# Fitting a minibinder to the loops and strands of KapB

A histidine sits in a loop on the surface of KapB, offering a ring to lean on and nitrogens for hydrogen bonding. Around it lie a leucine, a glutamine and an arginine, while the strands that complete the site mix charged and greasy side chains. Our target is this sporulation phosphorelay system protein from Brevibacillus choshinensis, and our binder is a helical miniprotein of 88 residues. All structures and binding outcomes here come from computation, and none has been measured.

Target sequence: MWNPGDIVRVTQKTGEYITEVLENHDTKLLVKVLAVTKFPTQGDLHTSFEVDVPLFHQRPALSFQEKFMTFSNSATRYNGTIPDYKESVRVAMEREMEKMRKMSHWAQRCLVELEALHKEAFTNTK

Starting binder: QTYKESDLMTEEEQDIKSDMKSLIRFFIRNSSGELKEKLEKVYEELKQSILGKLLKKTYDKLYELVKDNPILLEAYEYYEKYFKKYFQ

In silico complex, binder last:
């Protein structure tokens, strides 16, 4: 059971935040953002890996003190020091960028192997 | 408690709000002058609201703002199917 003033870690869409509970509405909590712990995923979340779209979504983190609703049962108590908001955004963003760079490199490696397999399968070579 | 639970956004409405905020940011980046200023105001109003009924009002307002700009209208219409399902 959560009370106003409690500090909790929650998600909103693909982002994760340290928040303060403002109101308890049974199964839901109204919270406000204090810091970012995971930066939101970019792009279209409805059609994975689709890059040729009219809008490839640019998704900033929720702003400092922005309010949102979350599920009470998905919140976990946060007992650490509350980071400076701007610094938390920088750190979260840099982590997401590094994750994306690794995924890009992995995809390049996969493509090399697929091209080799395709050549092996569909080239009339002895 | 300041808010009545029945007036607050559902989880689906918050997902729609998130996508709508991204769409408005695209409009802002691709506009100037009075249009940009109006879009920035709409964005801030949407960001500050946790009330479900604002979503349809905001979406209808966006159409009126972008209908004469082909690039913005294309993006608006592309996402209409996702928002329209909610606004029946």
């Amino acid at each position: 059971m959560w009370n106003p003033g409690d500090i909790v870690r929650v998600t909103q869409k693909t982002g994760e935040y340290i928040t303060e509970v403002l109101e308890n509405h049974d199964t839901k909590l109204l919270v406000k953002v204090l810091a970012v712990t995971k930066f939101p995923t970019q792009g279209d979340l409805h059609t994975s890996f689709e890059v040729d779209v009219p809008l490839f979504h640019q998704r900033p983190a929720l702003s400092f003190q922005e309010k949102f609703m979350t599920f009470s049962n998905s919140a976990t108590r946060y007992n650490g020091t509350i980071p400076d908001y701007k610094e938390s955004v920088r750190v979260a963003m840099e982590r997401e960028m590094e994750k994306m760079r690794k995924m890009s490199h992995w995809a390049q490696r996969c493509l090399v192997e697929l091209e080799a397999l395709h050549k092996e399968a569909f080239t009339n070579t002895k | 408690q300041t808010y009545k639970e029945s007036d607050l956004m559902t989880e689906e409405e918050q997902d729609i709000k998130s996508d709508m905020k991204s769409l408005i940011r695209f409009f802002i980046r691709n506009s100037s002058g009075e249009l940009k200023e109006k879009l920035e105001k709409v964005y801030e109003e949407l960001k500050q609201s946790i009330l479900g009924k604002l979503l349809k009002k905001t979406y209808d307002k966006l159409y009126e703002l972008v209908k004469d700009n082909p690039i913005l209208l294309e993006a608006y219409e592309y996402y209409e199917k996702y928002f329209k399902k909610y606004f029946q």

The binder's opening loop runs along the target's strands, helix 1 crosses the middle of the site, and helices 2 and 4 add support. Each variant is built on the best design so far, the incumbent. Residues belong to the binder unless marked as the target's.

## Helix 1 and its flanks

Is E5R with Y43R and K47Q an upgrade? No, it is a predicted downgrade. In the starting design, E5 in the opening loop rests against target H25 and K28. On helix 2, Y43 grazes target P60, while K47 hydrogen-bonds to target S63 and leans on target E66. Arginine at position 5 could in principle relieve repulsion from target D26, but the variant cannot be placed reliably, so the cause of the loss stays open.

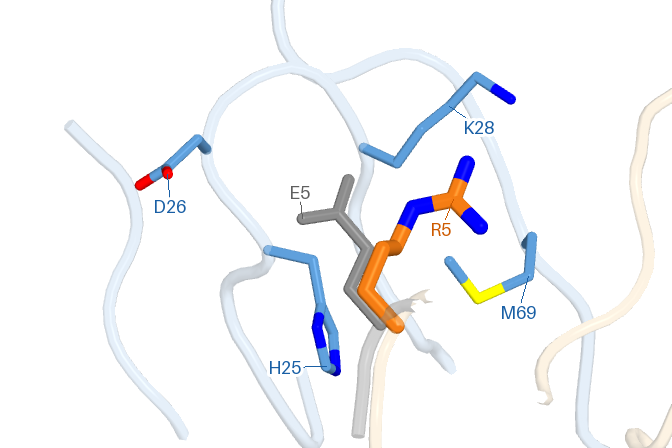
E5R beside target H25, D26 and K28, with the old side chain in gray, the new one in orange and target residues in blue. Only one of the repeated predictions is pictured each time, with dashes for its possible hydrogen bonds; the text goes by what most predictions agree on, which may be fewer bonds.

True or false: K17F, R25L and F26Y together would cost the binder some binding. True, predicted binding is lost. Along helix 1, K17 brushes target K67, R25 hydrogen-bonds to target Q58 and rests on target P60, and F26 meets target L55. A leucine side chain cannot make R25's hydrogen bond, but with no dependable model of the complex, no single edit takes the blame.

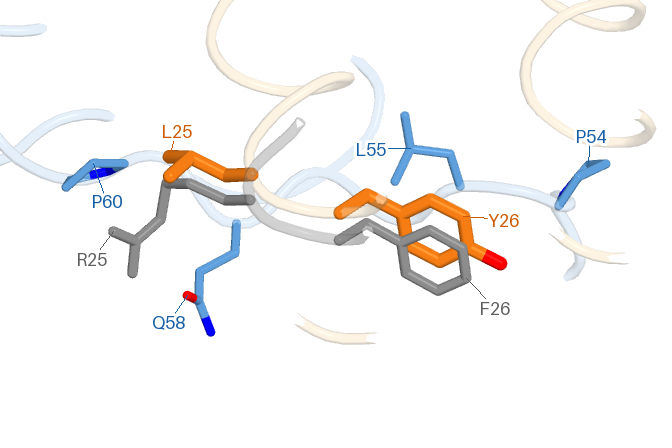
R25L and F26Y near target P54, L55, Q58 and P60.

Is S22D likely to make the binder stickier? Yes, it is predicted to be stickier. From the middle of helix 1, serine hydrogen-bonds to target H57 and the backbone of target Q58. Aspartate keeps the histidine contact and trades the backbone bond for a salt bridge with target R59. Nearby D19 loses its own bridge to that arginine, so position 22 may simply be the better place from which to meet its charge. The S22D variant becomes the incumbent.

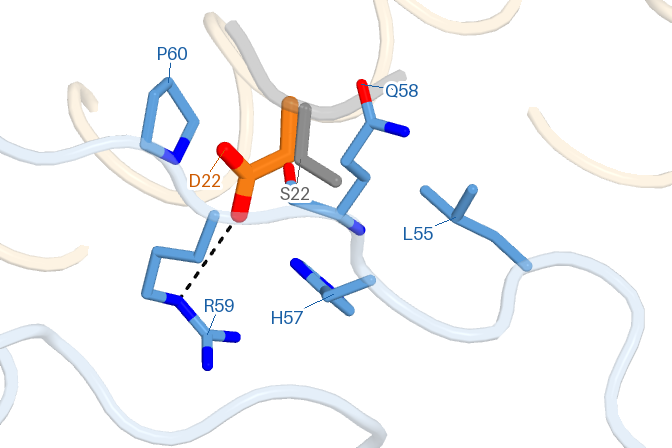
S22D facing target H57, Q58 and R59.

What's the verdict on E5L with S18L? Unfavourable, with much weaker predicted binding. In the incumbent, E5 hydrogen-bonds to target T27 and, through its backbone, to target K28, while S18 on helix 1 sits against target K13. Leucine may be too greasy or bulky for one of these polar spots, though the variant's position on the target is too uncertain to tell.

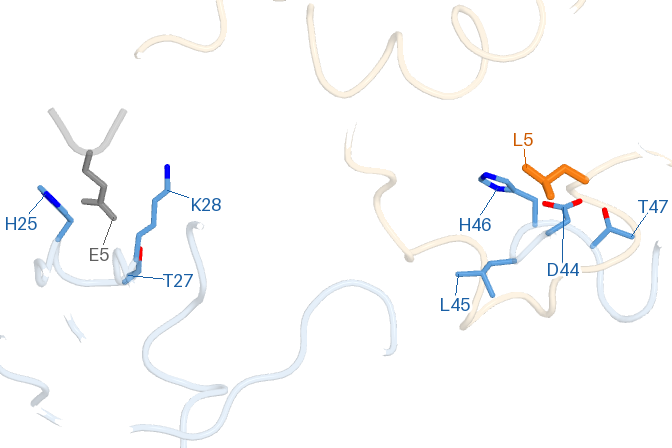
E5L, with the variant laid onto the earlier design's pose, shown with target H25, T27, K28 and H46.

## Helix 2 and the edges of the site

Is K47L an upgrade? No, it is a large predicted downgrade, and this time a single edit is responsible. Lysine reaches from helix 2 to hydrogen-bond with target S63 and lie against the acidic target E66. Leucine offers neither a donor nor a positive charge. No trustworthy arrangement emerges for the variant, but the likely lesson is that this patch needs lysine's polar tip.

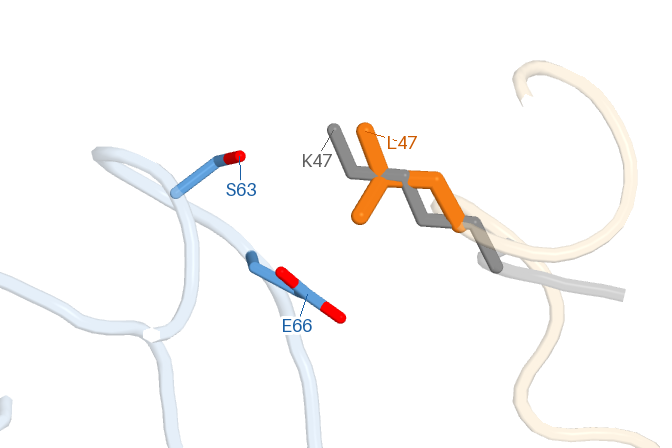
K47L next to target S63 and E66.

True or false: E11F with Y82S would weaken binding. False; predicted binding is retained. Near the start of helix 1, E11 touches target F71, and phenylalanine extends that contact to target K28, M69 and T70. On helix 4, serine gives up the contact Y82 makes with target H46. A gain and a loss may be cancelling, and the incumbent stays.

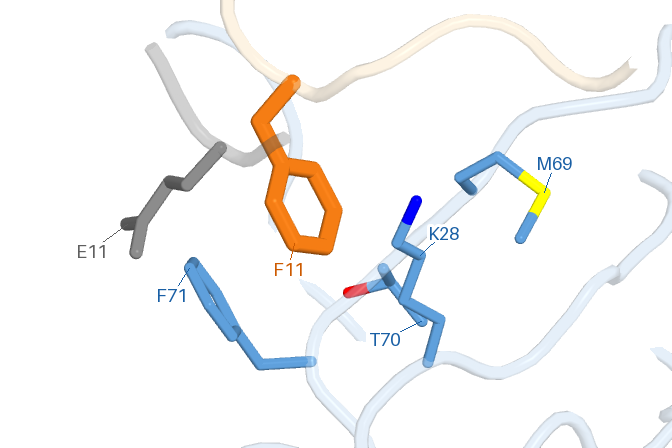
E11F among target K28, M69, T70 and F71.

Are D19N, R25H and K47M likely to make the binder stickier? No, it is expected to be far less sticky. The edits remove the charge that pairs D19 with target K13, shorten the side chain resting on target P60, and take away the amine that bonds to target S63. The new contacts cannot be read with confidence. Losing K47 is a plausible cause given K47L, though it is not isolated here.

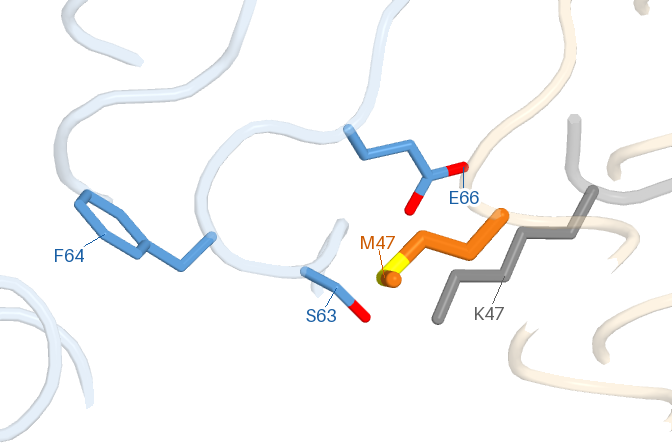
K47M alongside target S63, F64 and E66.

What's the verdict on D15E, D22E and K47R? Unfavourable: modelled binding falls sharply, although every charge is conserved. E15 forms a salt bridge with target K13, which D15 only skims, and E22 still engages target H57 and R59. R47 stays against target E66 but lacks the bond to target S63. That loss, or the cost of fitting longer side chains, may matter, but the contacts hardly explain so large a drop.

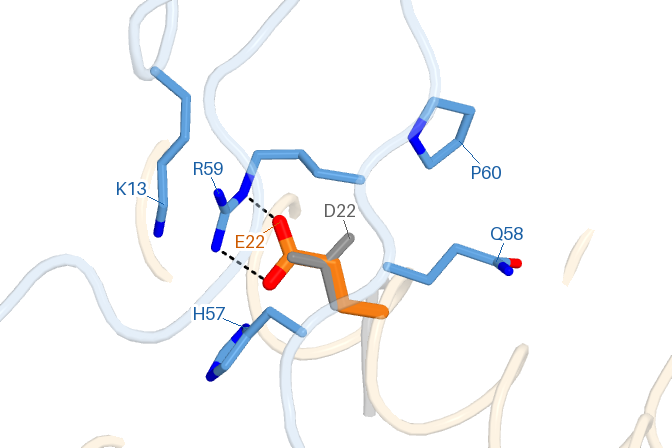
D22E with target K13, H57 and R59.

## Along helix 1, from loop to strands

Is R25Y an upgrade? No, the prediction is more of a sidegrade. Arginine rests on target P60, and the tyrosine ring covers both target Q58 and P60. Elsewhere, the binder's first residues gain contact with target E23, while D22 loses its hydrogen bond to target H57 and L23 leaves target L55. The exchanges appear to balance, and the edit is not kept.

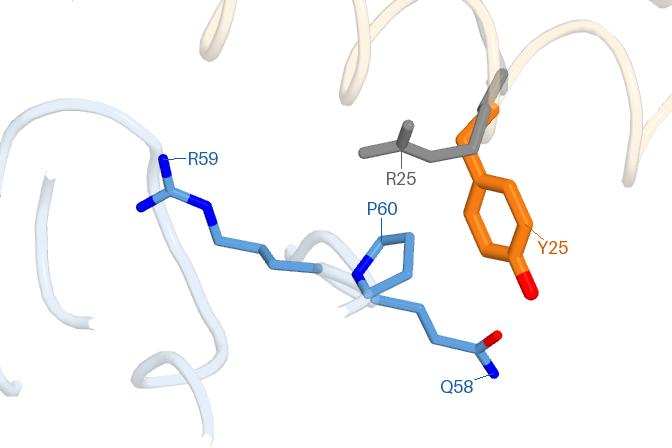
R25Y beside target Q58, R59 and P60.

True or false: L8N with R29V would cost the binder some of its hold. True, and the predicted loss is large. L8 in the opening loop nestles against target H25 and M69, while R29 on helix 1 hydrogen-bonds to target Q58. Asparagine makes a greasy contact polar, and valine lacks arginine's reach and donors. Either could hurt, and the variant yields no reliable complex to inspect.

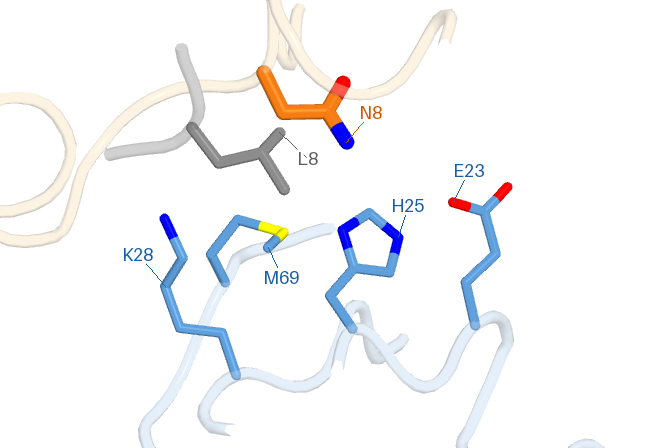
L8N near target H25, K28 and M69.

Is Q14E with I50V likely to make the binder stickier? Yes, stickier in the model. Q14 on helix 1 makes a backbone hydrogen bond to target Q12, whereas glutamate lies against target F68 and M69 and bonds to the latter's backbone. In the loop after helix 2, the smaller valine keeps target L30 and touches target K67 in place of M69. E5 also gains a salt bridge with target K28. The pair may seat the binder better on the strands, and both edits join the incumbent.

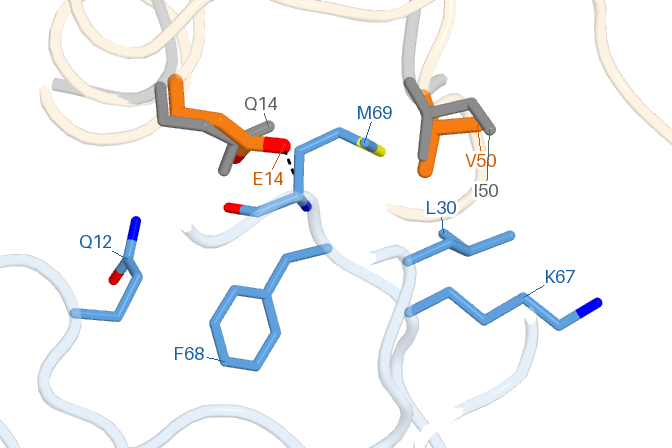
Q14E and I50V with target Q12, L30, K67, F68 and M69.

What's the verdict on R25Y, F26Y and Y82K? Favourable: predicted binding improves. Y25 keeps the hydrogen bond to target Q58 that arginine makes in this incumbent and lies across target Q58 and P60. Y26 holds target L55 as phenylalanine does, while K82 retains only a glancing contact with target H46. On helix 4, A75 and Y78 now also meet target L55, and better burial of that leucine may explain the gain, even as D19 loses its bridge to target K13. Credit belongs to the combination, and all three edits carry forward.

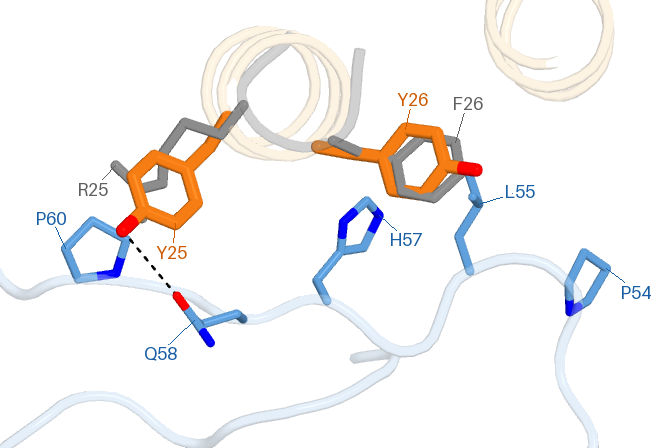
R25Y and F26Y against target L55, H57, Q58 and P60.

## The binder's loops and their neighbours

Is E5A with F27L and K38I an upgrade? No, it is a computed sidegrade. Alanine gives up the salt bridge to target K28 but keeps the backbone hydrogen bond to it, along with contact with target H25. Positions 27 and 38, on helices 1 and 2, have no lasting contact with the target before or after. The bridge therefore looks dispensable, and the incumbent stands.

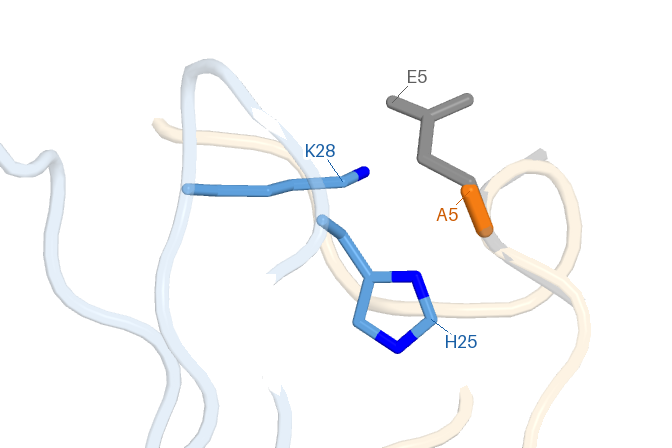
E5A next to target H25 and K28.

True or false: M9L would cost some binding. False; modelled binding holds level. Methionine in the opening loop only skims target K28, M69 and F71. Leucine hydrogen-bonds to target K28 through its backbone, which needs no particular side chain. Neither side chain seems to contribute much, and the edit is left behind.

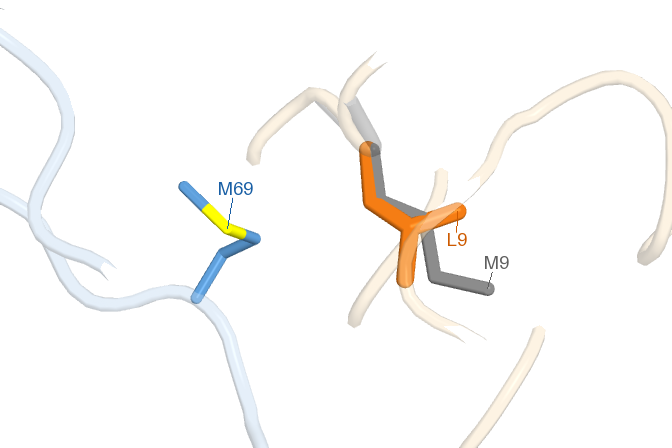
M9L near target M69.

Is T10I with D15H likely to make the binder stickier? No, it is predicted to be much less sticky. Isoleucine in the opening loop settles on target K28 and M69, where threonine makes only light contact with the site. Histidine, however, loses D15's salt bridge to target K13 and finds no stable partner. D19 and D22 pick up that lysine, but Q1 and T2 lose contacts with target E23 and N24, suggesting a costly shift in the fit.

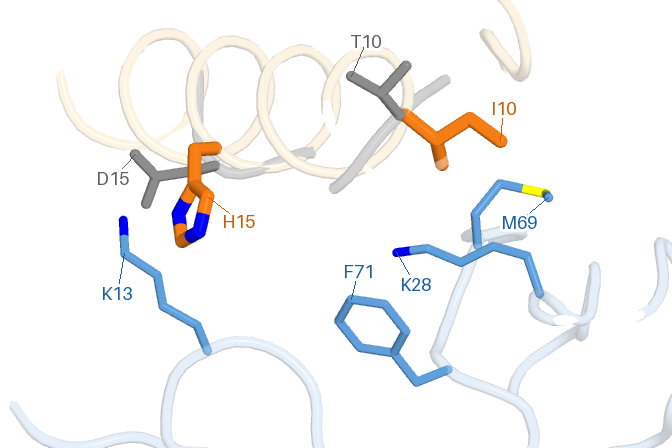
T10I and D15H with target K13, K28, M69 and F71.

What's the verdict on E5P with D19Y? Unfavourable, with weaker computed binding. Y19 reaches target L45 and hydrogen-bonds to target H46, which aspartate scarcely meets. Proline keeps target H25 but loses target K28. The backbone bond from L8 to that lysine goes too, as do Q1's contacts with target E23 and N24. Proline's rigid backbone may distort the opening loop enough to outweigh whatever tyrosine adds.

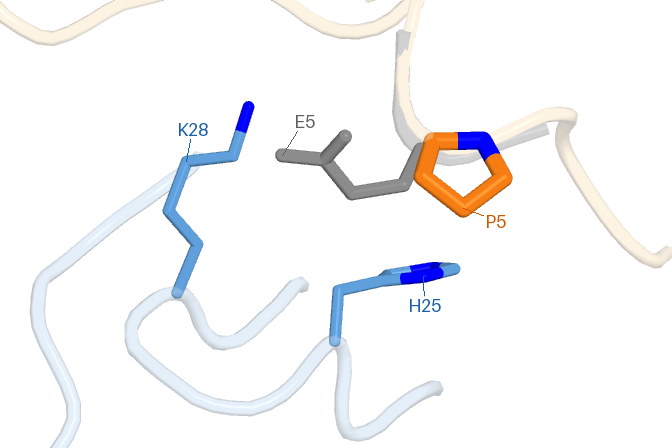
E5P beside target H25 and K28.

Is E5K with V50Y an upgrade? No, it is a steep predicted downgrade. K5 forms a salt bridge with target D26 but abandons target H25 and K28, and Q1 and T2 again lose contacts. Y50 keeps valine's partners, target L30 and K67, and adds target M69. The reversed charge may pull the opening loop out of place, or the large ring may crowd the strands.

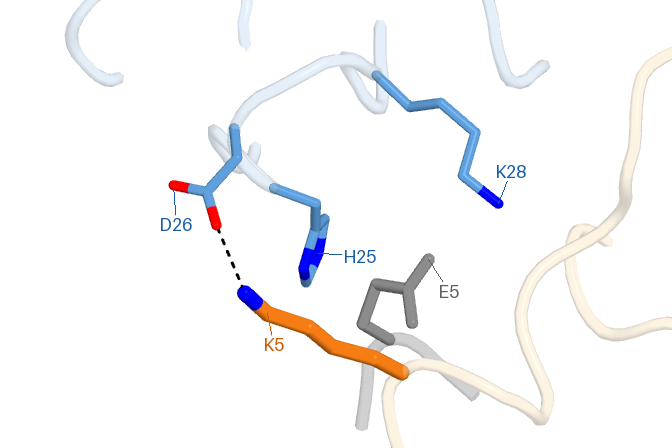
E5K among target H25, D26 and K28.

True or false: S32K would loosen the binder's grip. False; predicted binding is about the same. Position 32 lies in the loop after helix 1, where neither serine nor lysine stays in touch with the target. E14 regains contact with target F68 to no evident benefit, and the incumbent remains.

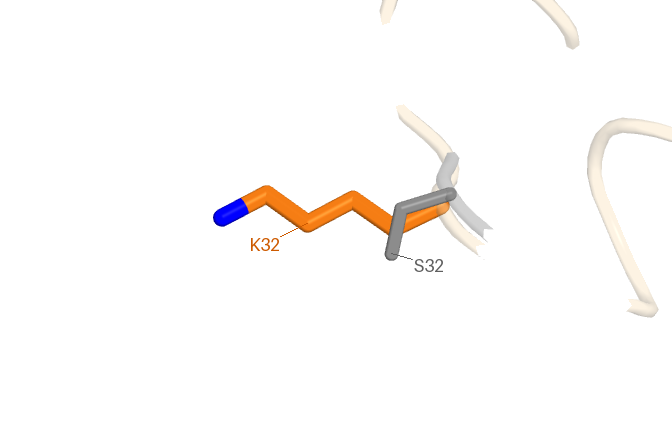
S32K, with no target residue close enough to be drawn.

## What KapB wants from a binder

The best design carries Q14E, S22D, R25Y, F26Y, I50V and Y82K. Its predicted binding is far better than that of the starting design, and its interface is modelled with confidence.

Final binder: QTYKESDLMTEEEEDIKSDMKDLIYYFIRNSSGELKEKLEKVYEELKQSVLGKLLKKTYDKLYELVKDNPILLEAYEYYEKKFKKYFQ

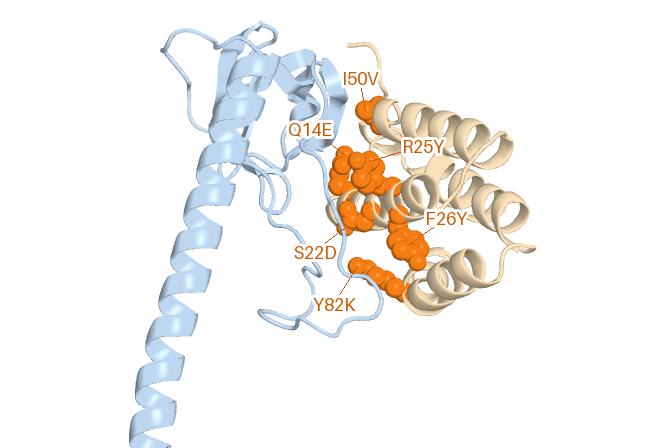
The whole final complex, with the target in pale blue, the binder in pale orange and side chains that differ from the start as orange spheres.

The predictions favour aspartate at position 22, facing target H57 and R59, and lysine at position 47, facing target S63 and E66. These are the firmest lessons, since single edits support both. Every variant that replaces K47 fares worse, even the one with arginine.

Evidence from combined edits favours tyrosines at 25 and 26 over target Q58, P60 and L55, with A75, Y78 and Y79 helping to enclose that leucine. Against the strands, it favours glutamate at 14 and a compact hydrophobic residue at 50. It also argues for keeping the greasy L8, the acidic D15 near target K13, and the long hydrogen-bond donor R29 near target Q58.

Finally, the predictions favour an opening loop that lies along target E23, H25 and K28. Position 5 tolerates alanine, while variants with arginine, lysine, leucine or proline there all lose ground, though always alongside other edits. Be wary of adding bulk just to gain contact: variants with I10, Y19 or Y50 touch more of the target locally, yet are predicted to bind less well overall.